# Shaping a minibinder against a Rhizobium Ner domain

A glutamate stood out on one helix of the target, a negative charge beside a stretch rich in alanine, leucine and isoleucine. The target was a Ner winged helix-turn-helix DNA-binding domain-containing protein from Rhizobium, and the binder was a three-helix design of 64 residues.

Target sequence: MHRPQQADKKTRNPVDRIEEMAAIKAKLLIAGKTLTKIDEEYKLSRGTAGTTLREPNIAGERAIAAALGTRPHLLWRTRYHASGLRKSPQPPANYERPPTMRQRQNDAAA

Starting binder: SKEDKKLRAKIAIEFVKFLKELLRGKGLSKDGAKKALEEYVESLKNKNPKKYKLSKEVVKYLFQ

All structures and outcomes here came from computational prediction, and none was confirmed by experiment.

In the starting model, binder helix 1 ran along the target from I18 to I30, with binder R8 forming a salt bridge to that glutamate, E19. Helix 2 reached target I30, and helix 3 lay against target E19, A23, A26 and I30. Each trial made one or more swaps in the best design so far.

## Along the target's hydrophobic stretch

Trial 1 made L19->Y + Q64->M. Binder L19 had grazed target A26 and L29, and the backbone of binder Q64 had hydrogen-bonded to target K27. Predicted binding after these swaps was far weaker, and the binder could not be placed reliably. Tyrosine may have been too bulky at position 19, though neither swap was tested alone.

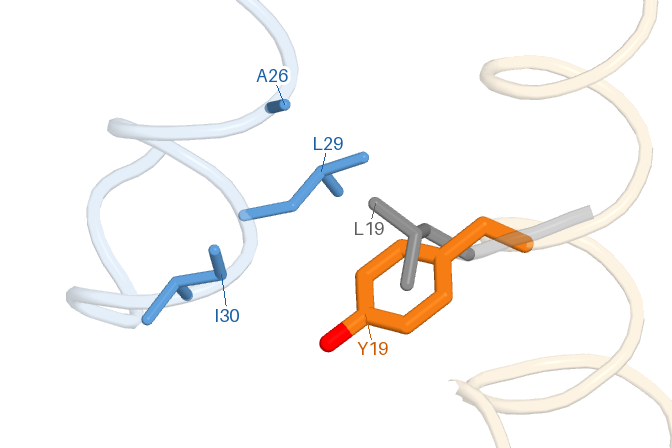
L19->Y near target A26, L29 and I30, with the old side chain gray, the new one orange and target residues blue. Only one of the repeated predictions is pictured each time, with dashes for its possible hydrogen bonds; the text counts only contacts that most of the models share.

Trial 2 made I13->M, replacing a side chain that rested on target I18. Taken on its own, the swap appeared about neutral for predicted binding, and it was not kept. The binder adopted a different pose, with its methionine against target I30, so a similar result concealed a different interface.

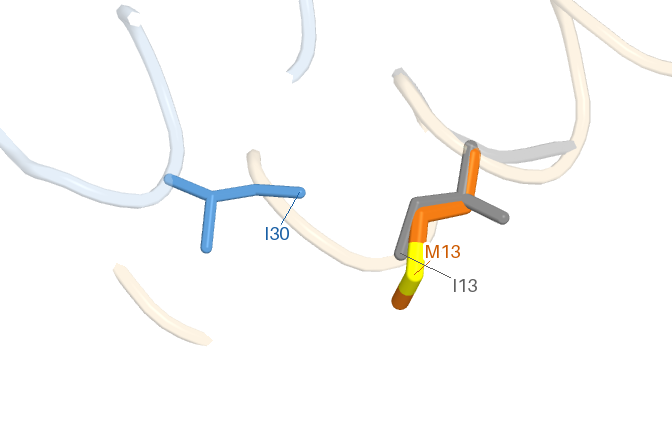
I13->M beside target I30, with the old binder overlaid on the new pose.

Trial 3 evaluated K20->M + R24->L + K30->W + Y61->E. Binder K20 and R24 had leaned on target L29, with R24 also hydrogen-bonding to the backbone of target K33. Binder K30 had met target I30, and binder Y61 had covered target E19 and A23. This variant was predicted to bind far more weakly than the starting design. No dependable pose emerged. A glutamate near target E19 could have been repelled, but any of the swaps might have contributed.

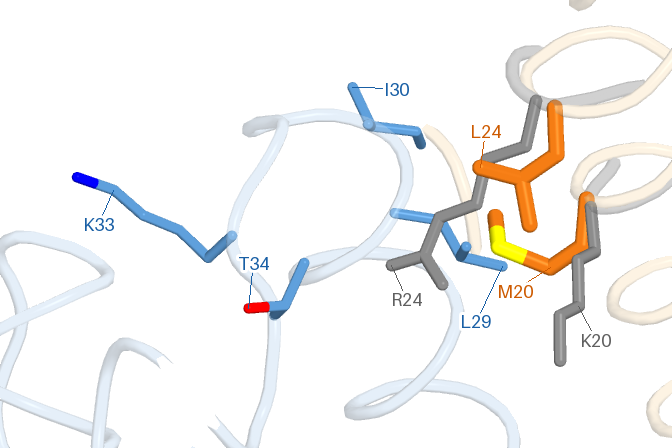
R24->L and K20->M, overlaid on the earlier pose near target L29, I30, K33 and T34.

## The glutamate and the far end of its helix

Trial 4 made Y61->N, exchanging the ring that lay on target E19 and A23 for a small amide. Predicted binding after the swap was stronger, and this became the best design so far. Binder N61 only brushed those same residues, so the contacts did not explain the gain. The ring may have fitted imperfectly in this particular setting.

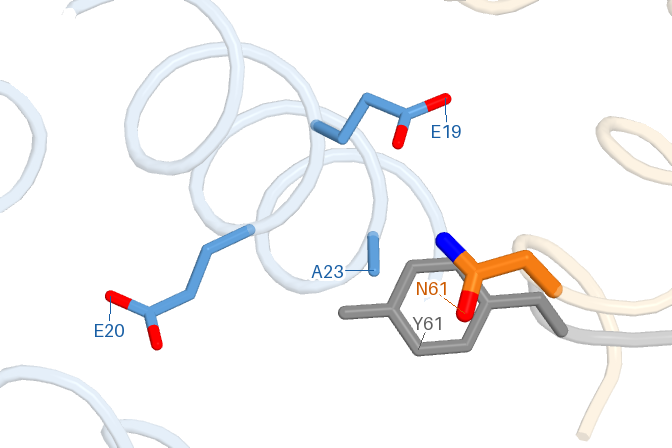
Y61->N near target E19, E20 and A23.

Trial 5 made R24->L, where the arginine had touched target L29 and hydrogen-bonded to the backbone of target K33. By itself, the swap appeared to disfavor binding in the model. Leucine kept the contact with target L29, but the hydrogen bond vanished and the pose shifted. Arginine's polar tip probably helped hold this end of helix 1 in position.

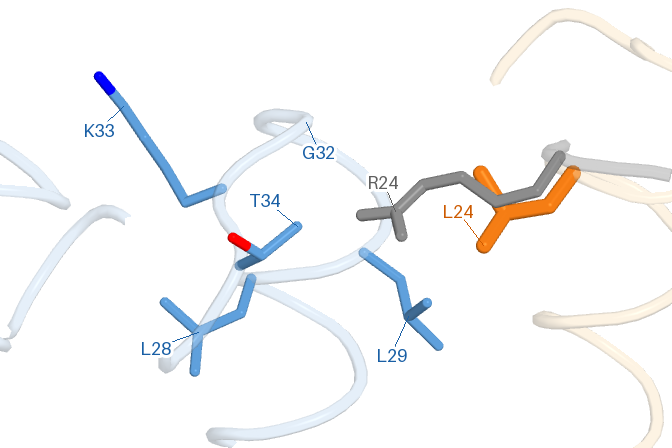
R24->L among target L28, L29, G32, K33 and T34.

Trial 6 evaluated R8->K + A12->S + K30->M + F63->N. Binder R8 had paired with target E19, binder A12 had lightly touched target E19 and A22, and binder K30 and F63 had both met target I30. This variant was expected to bind far more weakly than the best design so far. Its placement was uncertain. Lysine preserved the charge at position 8, but its shorter reach, or the loss of the ring at 63, might have mattered.

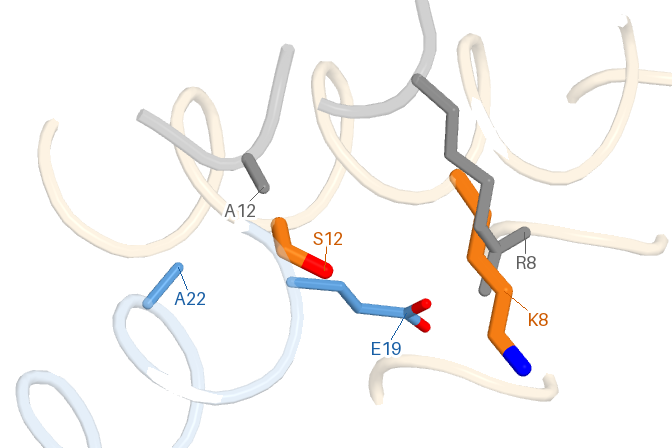
R8->K and A12->S beside target E19 and A22.

Trial 7 made A9->K + L19->Y + L23->R + L62->M. Binder A9 had sat against target V15 and I18, and the three leucines had covered, respectively, target A26, target L29 and I30, and target A22, A23 and A26. Computed binding after these swaps was far weaker, with no trustworthy pose. Long, charged side chains plausibly suited these nonpolar surfaces poorly, although no single swap could be blamed.

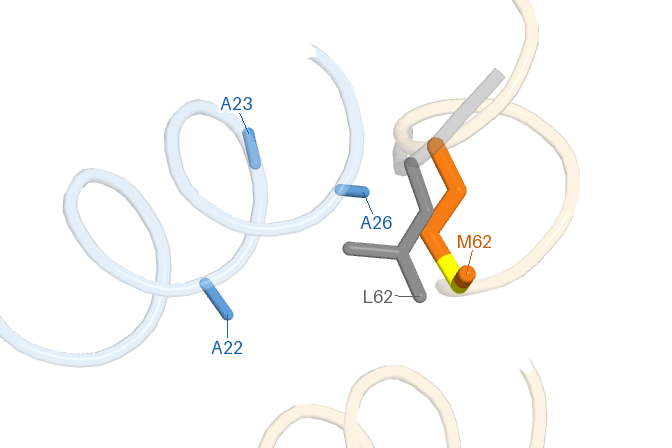
L62->M, overlaid on the earlier pose near target A22, A23 and A26.

Trial 8 made R8->Y at the arginine that both lay against target E19 and paired with its charge. Taken alone, the swap appeared to disfavor predicted binding strongly. Tyrosine still touched the glutamate but formed no salt bridge, suggesting that this position needed charge pairing as well as contact.

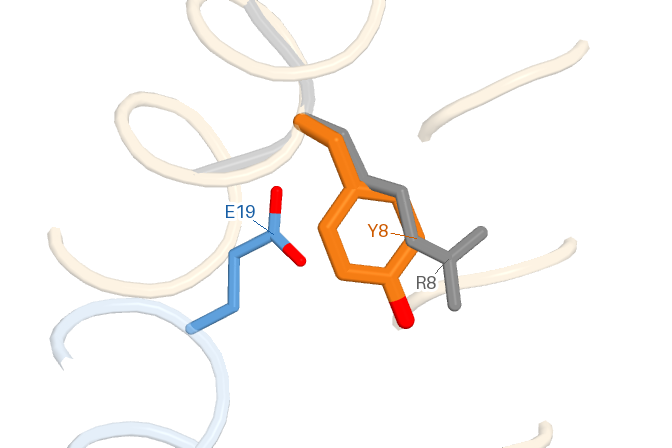
R8->Y beside target E19, with the old binder overlaid on the new pose.

## Helix 3 and positions away from the contact face

Trial 9 evaluated V58->I + N61->Y. Both old residues had skimmed target E19, and binder N61 had also brushed target A23. This variant was predicted to bind more weakly than the best design so far. Binder I58 remained marginal, while Y61 settled on target A23. The result agreed with trial 4's preference for asparagine in this setting, though the isoleucine's share was unknown.

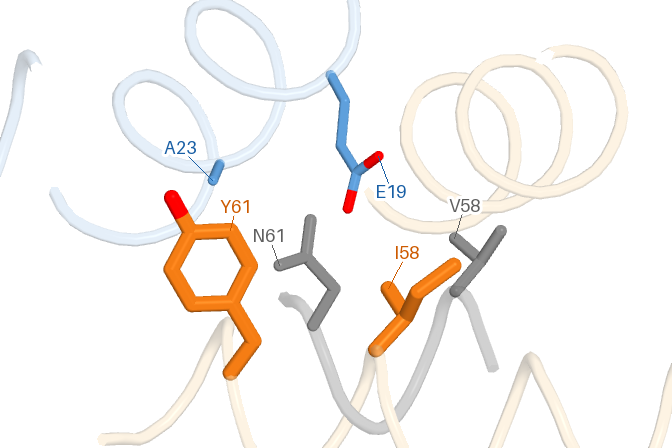
N61->Y and V58->I near target E19 and A23.

Trial 10 made V59->L at a helix 3 position with no consistent target contact. Modelled binding after the swap was weaker. Leucine made no lasting contact either, so the interface offered no explanation. Altered packing within the binder was one possibility.

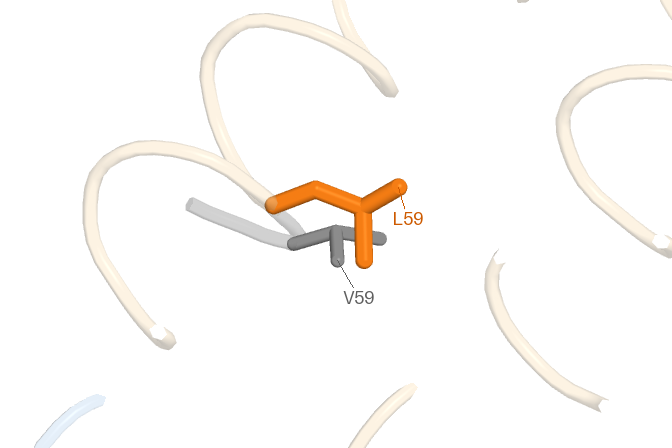
V59->L, with the old binder overlaid on the new pose and no target residue close enough to draw.

Trial 11 made E39->K + P49->A, in helices 2 and 3, where neither residue had regularly touched the target. Together, the swaps appeared to disfavor predicted binding strongly. The binder found no reliable placement. Lost contacts could not account for this, but reversing a charge or removing a rigid proline might have disturbed the helical bundle.

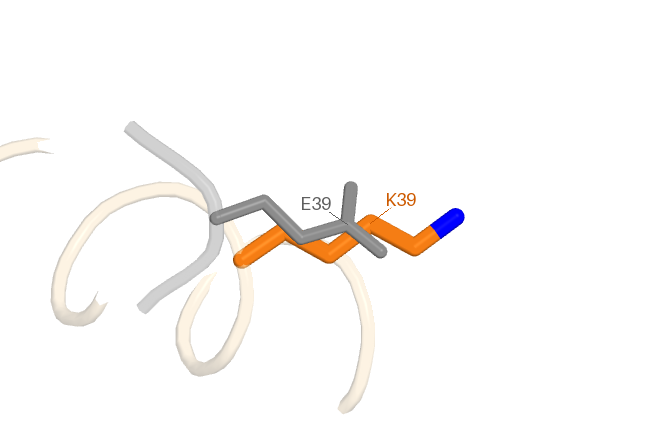
E39->K, overlaid on the earlier pose, with no target residue close enough to draw.

## The contact face of helix 1

Trial 12 evaluated R8->Y + K20->M, replacing the salt-bridge partner of target E19 and a lysine lying on target L29. This variant was expected to bind far more weakly than the best design so far, and its pose was unresolved. R8->Y had been very costly alone, so little could be inferred about methionine at 20.

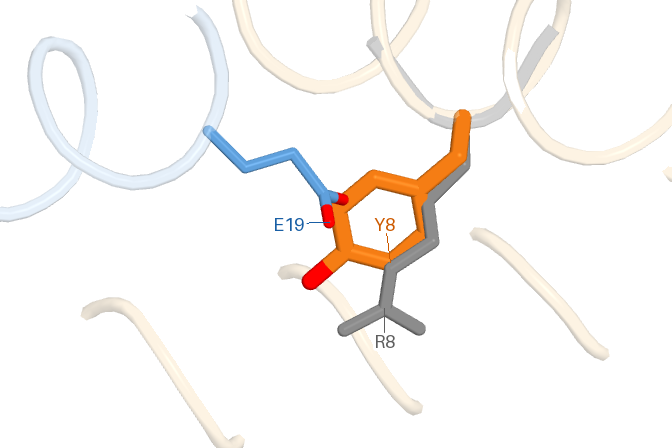
R8->Y, overlaid on the earlier pose beside target E19.

Trial 13 made L19->Y + R24->E. Binder L19 had rested on target A26, while binder R24 had engaged target L29 and the backbone of target K33. Predicted binding after the pair was far weaker, and no convincing complex formed. Glutamate could not donate arginine's hydrogen bond, and tyrosine may have crowded the interface. Every variant with binder Y19 fared badly, but always alongside other swaps.

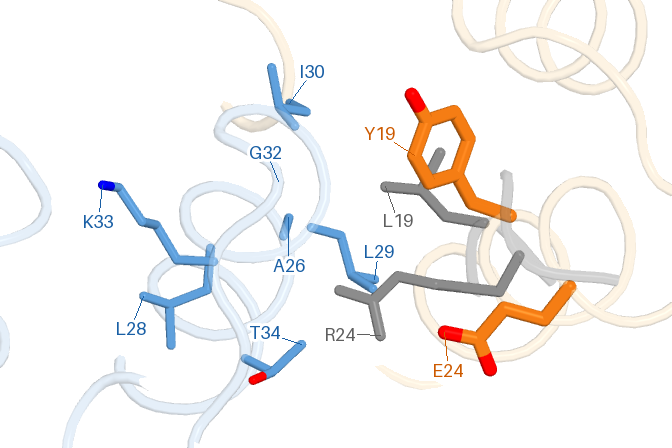
R24->E and L19->Y near target A26, L29, I30 and K33.

## The rim of the interface

Trial 14 made K30->E + N48->D + K60->P + N61->Y. Binder K30 had met target I30, binder N61 had grazed target E19 and A23, and the other two had made no lasting contact. As a group, the swaps appeared to disfavor computed binding strongly. The pose changed: binder E30 met target I18, and binder Y61 lay on target K25 and L29, with backbone hydrogen bonding to K25. Proline may have distorted helix 3, though the added negative charge could also have contributed.

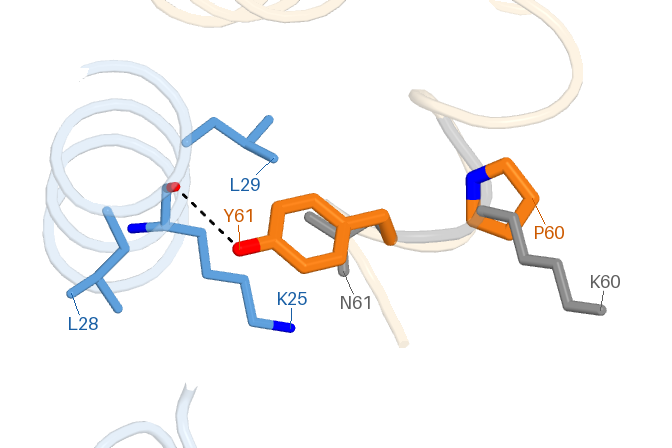
N61->Y and K60->P near target K25, L28 and L29, with the old binder overlaid on the new pose.

Trial 15 evaluated K5->R + V58->I. Binder K5 had touched target V15 and formed a salt bridge with target D16, while binder V58 had skimmed target E19. This variant was predicted to bind more strongly than the best design so far, and both swaps were carried forward with N61.

Binder R5 now lay on target P14, and binder I58 still only brushed target E19. Binder A9 and A12 gained contact with target E19, and binder V16 with target A26, while binder Q64 lost its backbone hydrogen bond to target K27. Closer seating of helix 1 may have outweighed the lost polar contacts, but neither swap could be credited alone.

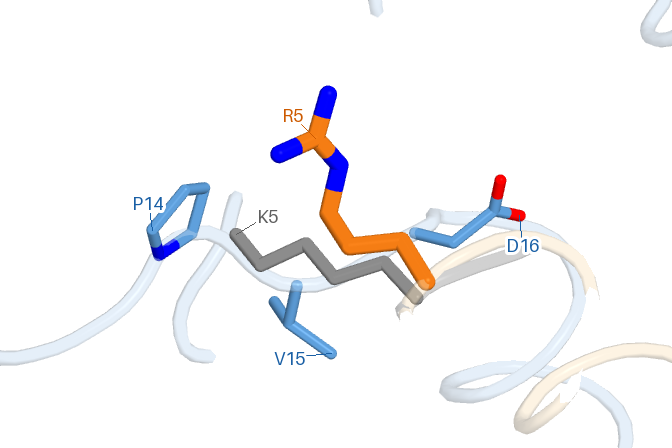
K5->R near target P14, V15 and D16, with the old binder overlaid on the new pose.

Trial 16 made K10->R + K34->R + N61->Y + L62->I. Neither lysine had held a target contact. Binder N61 had lightly touched target A23 and K27, and binder L62 had covered target A23 and A26. Predicted binding after these swaps was stronger, and all four were kept.

Binder R10 reached target M101, binder R34 stayed clear of the interface, and binder I62 added target I30 to the leucine's contacts. Binder Y61 nestled among target T11, N13, P14, A23 and K27. It hydrogen-bonded to target N13, to the backbone of target L74 and, through its own backbone, to target K27. Meanwhile, binder R5 left target P14 and binder L23 left target I30. Tyrosine had not engaged this target loop in the earlier variants, so its value probably depended on the surrounding swaps.

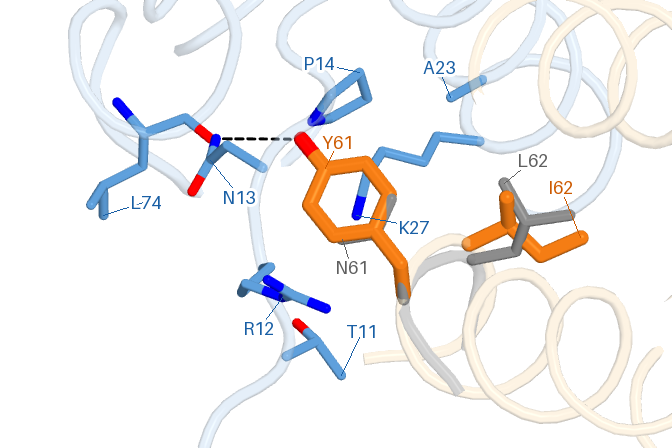
N61->Y and L62->I near target T11, N13, P14, A23, K27 and L74, with the old binder overlaid on the new pose.

Trial 17 made K6->M + R8->L + A9->L + Q64->M. Binder K6 had grazed target R104, and binder R8 had paired with target E19. Binder A9 had fitted against target I18 and E19, and binder Q64 had hydrogen-bonded to target T11. Taken together, the swaps appeared to disfavor predicted binding strongly, leaving no credible pose. Leucine at 8 could not form the salt bridge, a likely cost given trial 8, and leucine at 9 may have been too large.

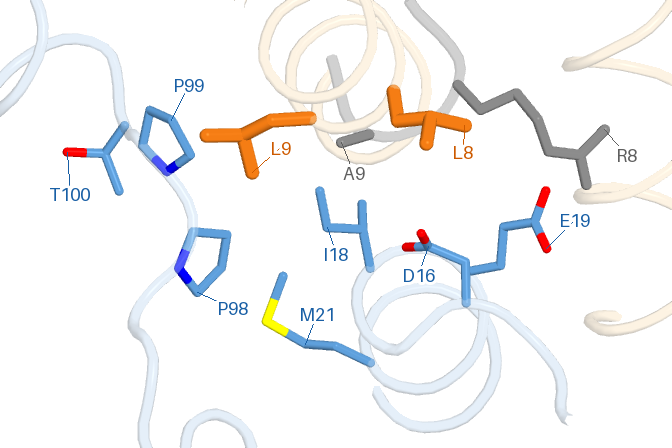
A9->L and R8->L near target D16, I18, E19, M21 and P98 to T100.

## The whole interface

The best design overall came from trial 16. It differed from the start by K5->R + K10->R + K34->R + V58->I + L62->I, with position 61 back at tyrosine. Its predicted binding was far stronger than the start's, and its interface was modelled with confidence.

Final binder: SKEDRKLRARIAIEFVKFLKELLRGKGLSKDGARKALEEYVESLKNKNPKKYKLSKEIVKYIFQ

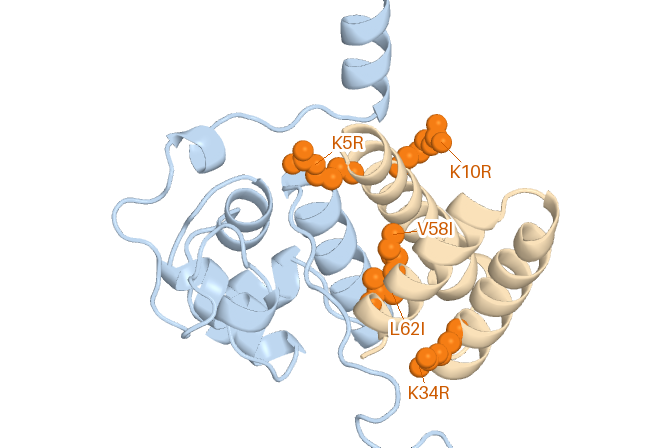
The final complex, with the target pale blue, the binder pale orange and side chains that differ from the start as orange spheres.

The predictions favored a binder with arginine at position 8 to pair with target E19, and with alanines at 9 and 12 that probably let helix 1 sit close. They also preferred arginine to leucine at 24, although its hydrogen bond was not among the final contacts. In the best model, binder I13, V16, L19, L23, I62 and F63 supplied nonpolar cover from target I18 to I30, joined by the long side chains of binder K20 and K30. Arginines at 5 and 10 were favored as parts of combinations. So was tyrosine at 61 when it reached the target loop around N13, whereas asparagine did better in the starting context.

The predictions argued most directly against giving up the salt bridge to target E19. On the less certain evidence of combined swaps, they also disfavored bulk at binder positions 9 and 19, charged or polar replacements at 23 and 63, and proline late in helix 3. Even away from the target, as at binder V59, they favored care with side chains that might support the fold.